Q: The target is a CoA-binding domain-containing protein from Bacteroidota: MTITKANIDIFLTHKNIAVIGASARTKKFGNEVIKELVKKGYAVYPIHLTAETLEGVKCYHSIGELPAEVQSIHISTNNKKANDIIVAAKQKGMTQIWVQQRSENEKTYDLANGVNMITNQCFLMHLGPVKGGHKFHRSIKSFFGKLPK

The starting minibinder is: DREFVRESQSDYDEFRASLEALENLFETGGYESLEELADIIQAVIWEVINVLSYIEDNGDDSEEIVEIFEKIEKVLDDLERLLRRVRAA

This is the structural model for those sequences.
Amino acid sequence: MTITKANIDIFLTHKNIAVIGASARTKKFGNEVIKELVKKGYAVYPIHLTAETLEGVKCYHSIGELPAEVQSIHISTNNKKANDIIVAAKQKGMTQIWVQQRSENEKTYDLANGVNMITNQCFLMHLGPVKGGHKFHRSIKSFFGKLPK
Amino acid sequence: DREFVRESQSDYDEFRASLEALENLFETGGYESLEELADIIQAVIWEVINVLSYIEDNGDDSEEIVEIFEKIEKVLDDLERLLRRVRAA
């Protein structure tokens, strides 16, 4: 499956976004996703079984509880849980699914039918700073290319 | 398992090298702007957090994995401290 800039751009246009994989106890990648989306003016819908808030944002306890306008989800759970979450999101009618880099498994790609699925990409690097988006990506690519082997 | 340990050690080695390179860029002024340097540090921080989350979610409780996790946490702390210094400069 090939991920294009157009697929990423479409995902980023959806301003109501669920986030699953954040923690109330430790600093997880999902926590960073919530924080950065809030800074960027997205309407964020964290999903957590028990927490009432995460990063100052009110939580939902399941995908089924999400308002219908929430068409996008970012998934940063462990890779064993991601596929069940994808199935639940598709059953809810969500069309925009980002499986965070390292959260996918070998079966994840089989679930892409009928949705805009993004895998093997770091969401935050594409969300990035609003100002200088092309500069940001160029700088990151340049720096990582200069690391010692 | 041994492959997971090797992967995690490789992640640590890469993050350690990145931290050292970023510290050197800040010390020598080897950047076009402080905003650009801060953006790069922020990107590395996000990668480190993603890897810490991955190890926490998928690693075992072996002495080796716990040690590597703690070393990566220290790199995260050092990167966050560096970012604050860059933003304050």

A: Every structure and binding effect here is a computer prediction, not a measurement.

Q: Round one gives the binder arginine in place of Glu14, which has no steady contact, and aspartate in place of Asn50, which touches target Phe29, Gln100 and Gln101. Does affinity improve?

A: Yes, predicted affinity is better, and both swaps enter the baseline, the best design so far. Asp50 hydrogen-bonds to target Gln100 and Gln101 and forms a salt bridge with Arg102. That probably outweighs placing positive Arg14 near Arg102, which loses its bridges to binder Glu7 and Asp11.

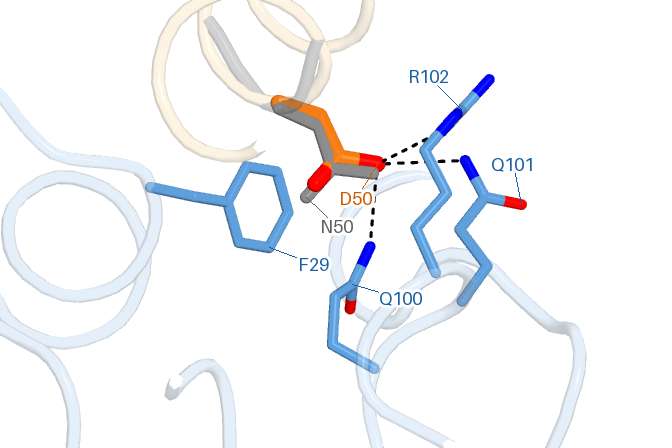
Aspartate (orange) in place of Asn50 (gray), with target Phe29, Gln100, Gln101 and Arg102 (blue). Throughout, dashed lines are the polar contacts of just the one model drawn; the text follows the consensus of the predictions, so the two can differ.

Q: Next come proline in place of Val44, asparagine for Glu47, alanine for Ile49 and histidine for Tyr54. The originals touch target residues including Phe144, Arg102 and Phe29. Is this a weaker or stronger partner?

A: Far weaker, it appears, with no reliable modelled pose. Proline may disrupt the main binding helix.

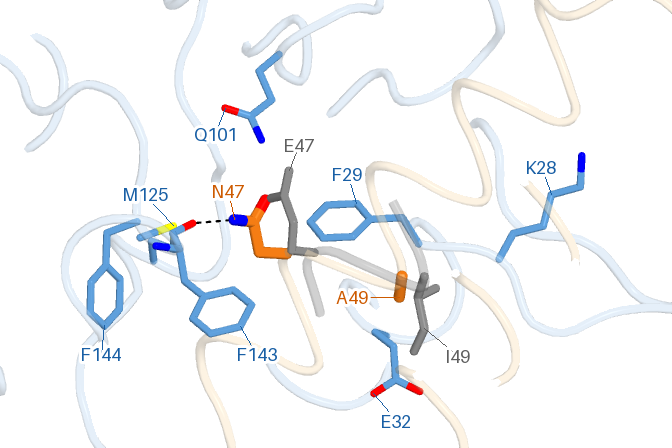
Asparagine for Glu47 and alanine for Ile49, with target Phe29 and Gln101.

Q: Is binding likely reinforced by methionine in place of Leu22, which rests on target Phe143, and glutamine for Ser53, which hydrogen-bonds to target Phe29's backbone?

A: No, it is predicted to be undermined. Gln53 adds a bond to target Ser76, but binder positions 21 and 22 leave Phe143, perhaps the greater cost.

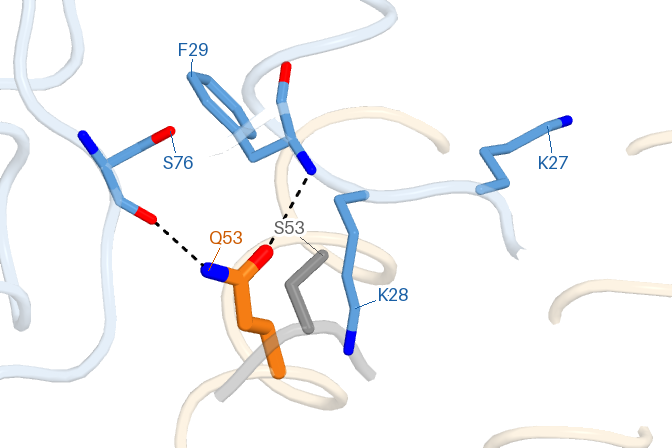
Glutamine for Ser53, with target Phe29 and Ser76.

Q: Take phenylalanine in place of Ala43, glutamate for both Asp50 and Asp57, and serine for Glu56. Ala43 nestles against target Met125, Phe136 and Ile140; the others reach Arg102 or Lys28. Better affinity?

A: No, far poorer predicted affinity. Contacts largely persist and Phe43 adds target Phe144, so they don't explain the drop.

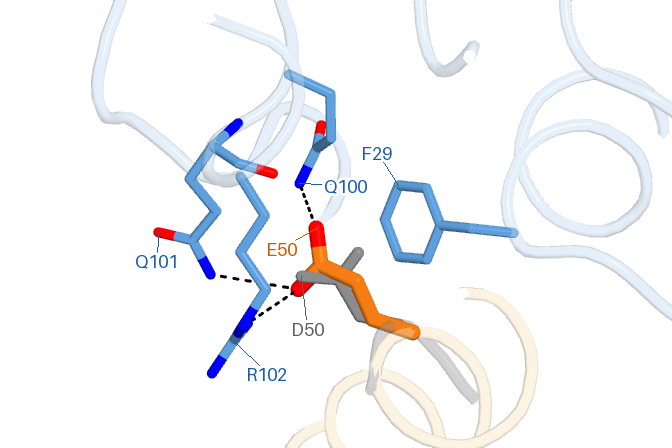
Glutamate for Asp50, with target Gln100 and Arg102.

Q: Now phenylalanine in place of Leu22, aspartate for Glu35, lysine for Trp46 and tyrosine for Val51. Trp46 lies against target Glu36, Leu124, Gly128 and Pro129; Glu35 and Val51 only graze the target. Weaker or stronger?

A: Far weaker by prediction, without a dependable pose. Lysine plausibly cannot replace tryptophan's broad ring.

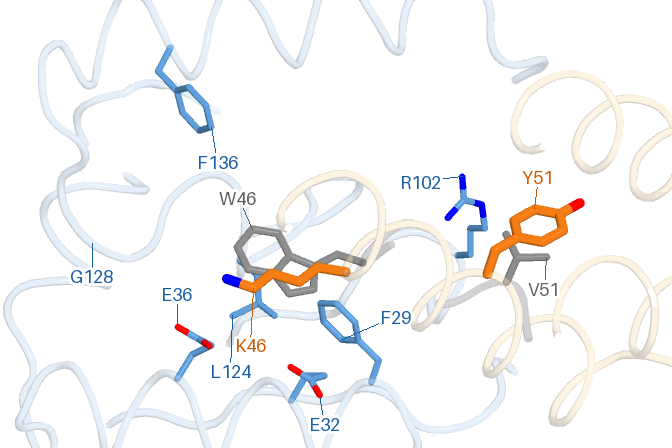
Lysine for Trp46 and tyrosine for Val51, with target Leu124 and Arg102.

Q: Is the interaction reinforced by alanine in place of Ser18, which brushes target Phe143 and Leu147, plus glutamate for Asp50?

A: No, it is expected to suffer. Ala18 settles against both, but Glu50 lacks the bridge to target Arg102. Both glutamate variants fare worse, suggesting the shorter aspartate fits better.

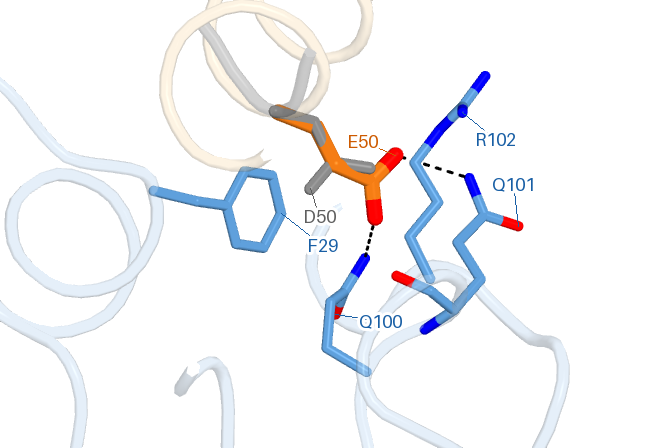
Glutamate for Asp50, with target Phe29 and Arg102.

Q: Consider asparagine in place of Leu25, arginine for Glu47, alanine for Ile49 and leucine for Glu56, whose target contacts include Phe143, Arg102, Phe29 and Thr26 respectively. Does affinity rise?

A: No, computed affinity is far poorer and the pose uncertain. Lost hydrophobic packing and repulsion from target Arg102 could both contribute.

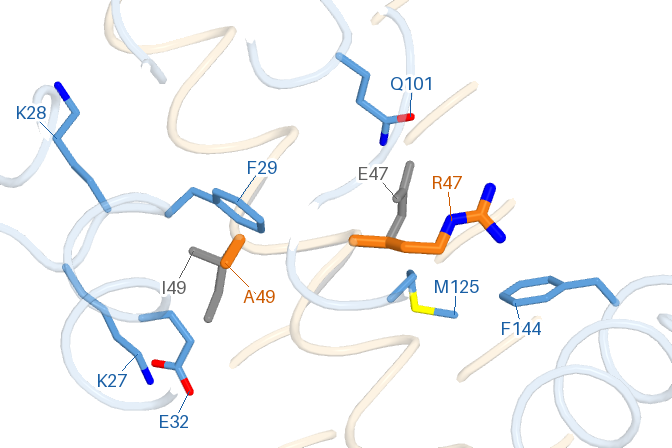
Alanine for Ile49 and arginine for Glu47, with target Phe29 and Gln101.

Q: What about asparagine in place of Ser18, near target Phe143, and glutamine for Ile49, which leans on target Lys27, Phe29 and Glu32? Weaker or stronger?

A: Far weaker, the prediction suggests. As in every round replacing Ile49, no trustworthy pose emerges, hinting that its hydrophobic bulk matters, though it never changes alone.

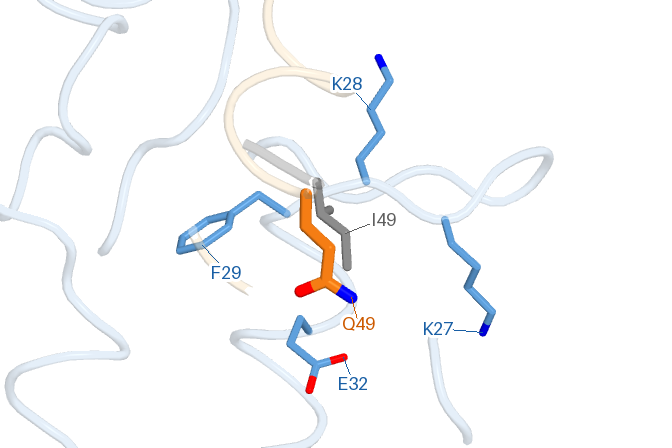
Glutamine for Ile49, with target Phe29 and Glu32.

Q: Next are histidine in place of Arg14, glutamine for Ala43, glycine for Glu56 and aspartate for Asn58, which sit by target Arg102, Ile140, Thr26 and Asn78 respectively. Is binding reinforced?

A: No, it is greatly undermined in the model. His14 gains target Phe144, but Gln43 loses Ile140 and Gly56 loses Thr26. Polar glutamine probably suits that greasy patch poorly.

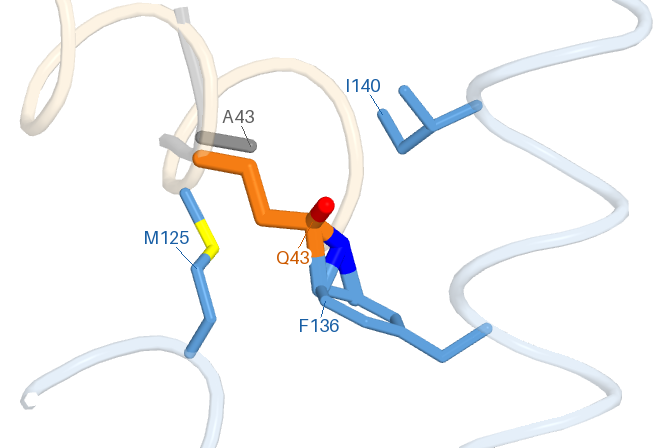
Glutamine for Ala43, with target Met125, Phe136 and Ile140.

Q: Try glycine in place of Ser18, phenylalanine for both Trp46 and Tyr54, and leucine for Asp57. Tyr54 rests on target Arg102, and Asp57 pairs with target Lys28. Better affinity?

A: No, far poorer modelled affinity. Phe46 misses target Gly128 and Pro129, and Leu57 cannot bridge to Lys28; either loss might matter.

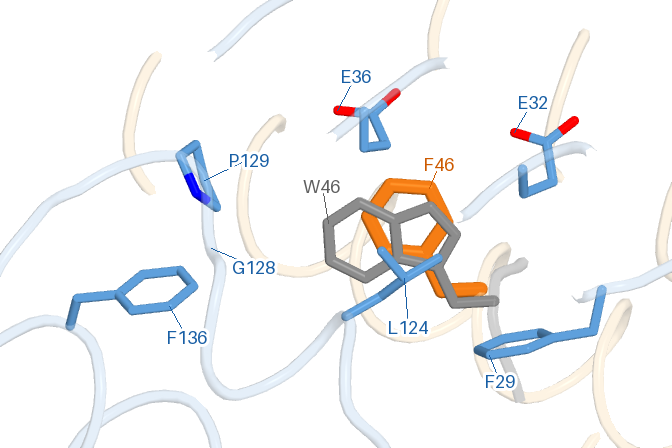
Phenylalanine for Trp46, with target Leu124, Gly128 and Pro129.

Q: Glu35 skims target Lys131, and Glu80 forms a salt bridge with target Lys27. With glutamine in place of Glu35 and glycine for Glu80, is the binder weaker or stronger?

A: Weaker, as predicted here. Neither newcomer holds a contact, and glycine may also loosen the third helix.

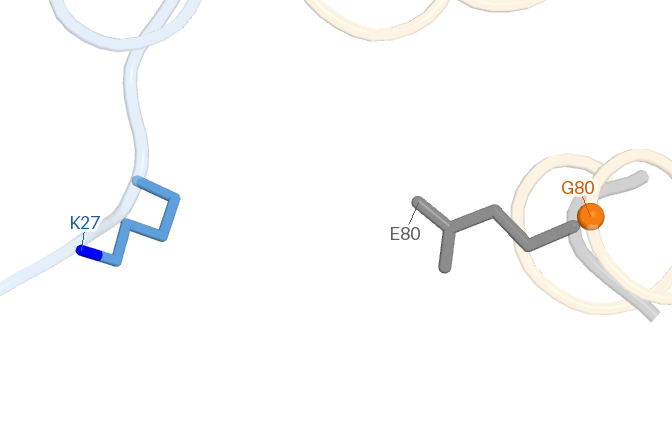
Glycine for Glu80, with target Lys27.

Q: Would proline in place of Glu35, with tyrosine for Asp39, which touches target Phe136, reinforce binding?

A: No, predicted binding falls sharply, although Tyr39 adds target Pro129 and Ile140. The contacts don't explain this; proline may distort the helix.

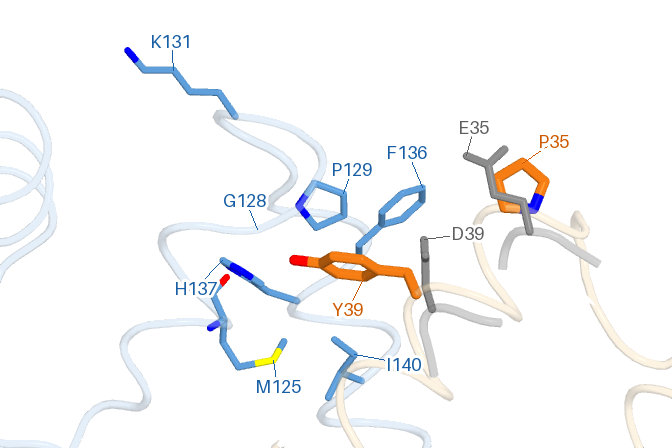
Tyrosine for Asp39 and proline for Glu35, with target Pro129 and Phe136.

Q: Now methionine in place of Glu47, glycine for Val51, threonine for Ser53 and asparagine for Asp57. On the target, Glu47 engages Gln101 and Arg102, Val51 grazes Arg102, Ser53 bonds to Phe29, and Asp57 meets Lys28 and Asn78. Does affinity improve?

A: Yes, predicted affinity is better, and all four join the baseline. Met47 lies against target Met125 and Phe144. Thr53 keeps the backbone bond and adds packing against target Lys28 and Phe29, while Asn57 hydrogen-bonds to Lys28 and the Ser76 backbone. Target Arg102 trades its bridge with Asp50 for binder Glu7 and Asp11. The extra nonpolar contact and hydrogen bonding probably help, but no single swap can be credited.

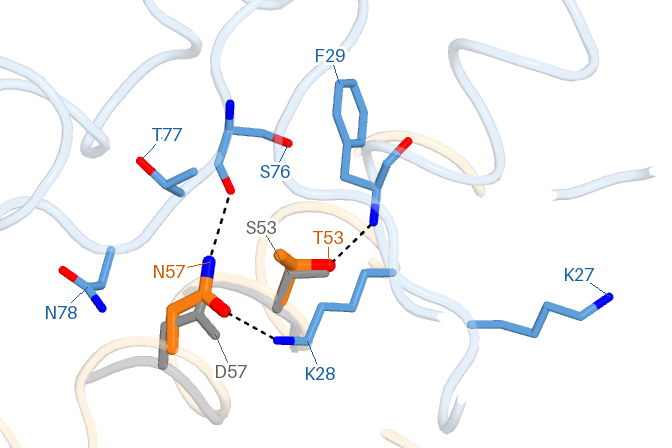
Asparagine for Asp57 and threonine for Ser53, with target Lys28, Phe29 and Ser76.

Q: Take alanine in place of Asp11, isoleucine for Leu25, glutamate for Asp39 and serine for Asn57, which meet target Arg102, Phe143, Phe136 and Lys28 respectively. Weaker or stronger?

A: Far weaker, by computation. Ser57 keeps target Asn78 but drops the bonds to Lys28 and Ser76, and Arg102 loses both bridges. Those polar links seem important.

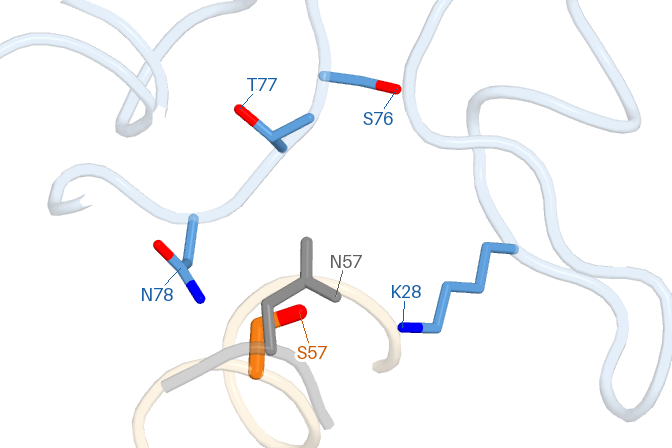
Serine for Asn57, with target Lys28, Ser76 and Asn78.

Q: Is binding reinforced by leucine in place of Asp11, target Arg102's partner, and phenylalanine for Leu22, target Phe143's neighbour?

A: No, it is expected to be undermined. Phe22 retains Phe143, but binder positions 7 and 11 lose their salt bridges, and new ones elsewhere apparently don't compensate.

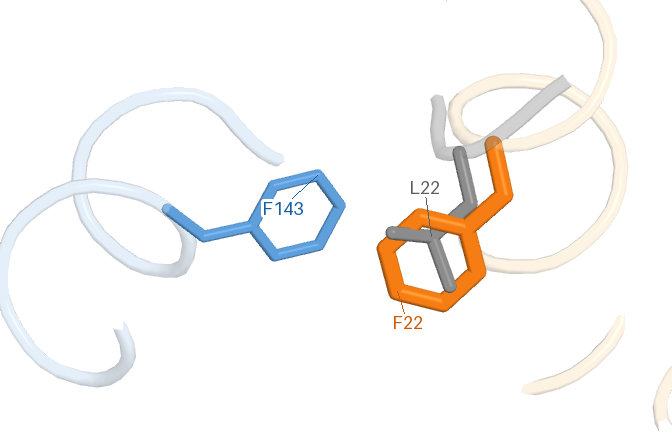
Phenylalanine for Leu22, with target Phe143.

Q: Thr53 and Asn57 both hydrogen-bond to the target's backbone. Do isoleucine in place of Thr53 and methionine for Asn57 give better affinity?

A: No, far poorer predicted affinity, with no convincing pose. Neither side chain can make those bonds, a plausible cause.

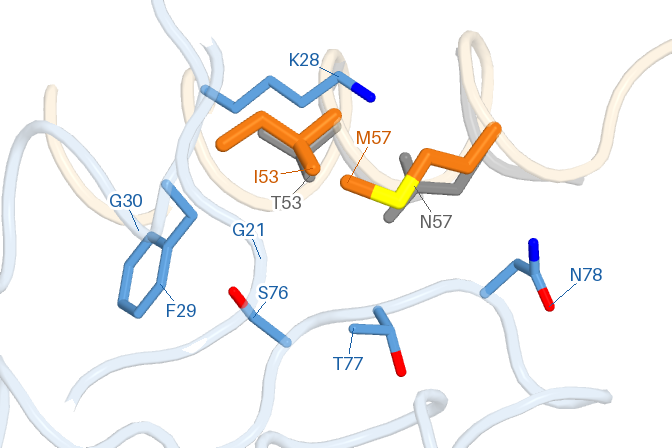
Methionine for Asn57 and isoleucine for Thr53, overlaid on the baseline pose, with target Phe29 and Ser76.

Q: How about tyrosine in place of Trp46, which reaches target Gly128 and Pro129, and arginine for Tyr54, which lies on target Arg102? Weaker or stronger?

A: Far weaker, it appears from the model. Tyr46 hydrogen-bonds to target Glu36 but loses those loop residues, and Arg54 puts positive charge beside Arg102. Both could hurt.

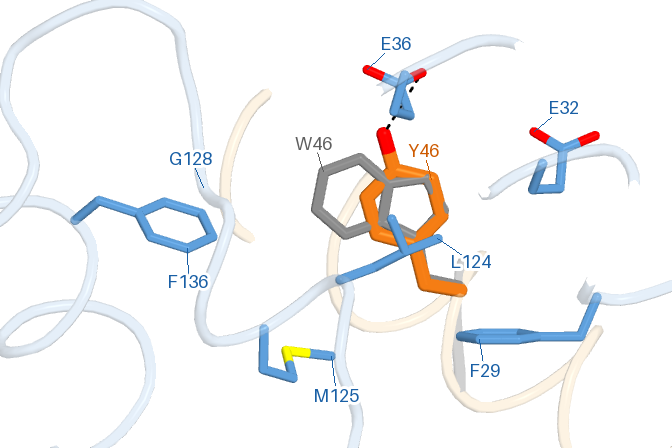
Tyrosine for Trp46, with target Glu36 and Leu124.

Q: Is the interaction reinforced by glutamate in place of Ala21, which touches target Phe143, and threonine for binder Glu36, which hydrogen-bonds to target Ser139?

A: No, it is predicted to stay about the same, so the baseline stands. Glu21 keeps Phe143 and Thr36 only brushes Ser139, suggesting that bond is dispensable.

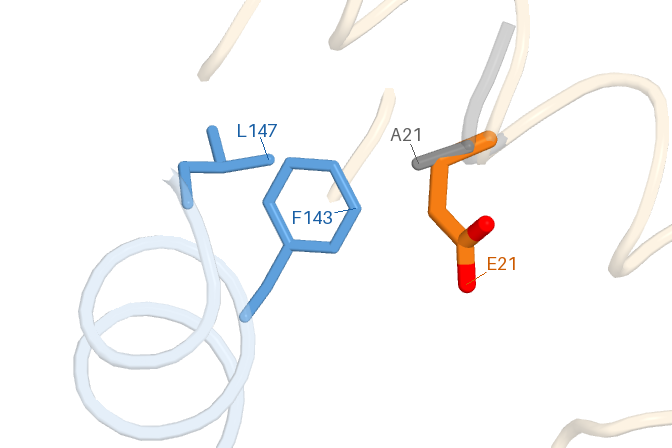
Glutamate for Ala21, with target Phe143 and Leu147.

Q: Which design comes out best?

A: The one carrying Arg14, Met47, Asp50, Gly51, Thr53 and Asn57, predicted to bind far better than the start: DREFVRESQSDYDRFRASLEALENLFETGGYESLEELADIIQAVIWMVIDGLTYIENNGDDSEEIVEIFEKIEKVLDDLERLLRRVRAA

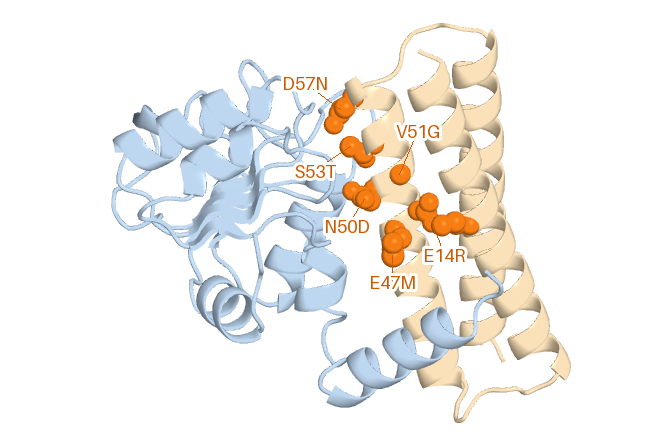
The final complex, with the target pale blue, the binder pale orange and changed side chains as orange spheres.

Q: What does this target want from a binder?

A: The predictions favor hydrophobic cover for target Met125, Phe136, Ile140, Phe143 and Phe144, supplied by binder Leu22, Leu25, Ile40, a small Ala43, Val44 and Met47. They also favor Trp46's large ring reaching target Pro129, and Ile49's bulk on target Phe29.

The favored polar groups are a short Asp50 for target Gln100 and Gln101, Thr53 and Asn57 for the target's backbone, and acidic Glu7 and Asp11 for target Arg102.

They argue against prolines in the main binding helix, and against larger residues at binder positions 43 and 50, smaller rings at 46, small or polar residues at 49, positive charge at 54 and nonpolar residues at 53 and 57. Because the swaps come in groups, each preference remains an inference.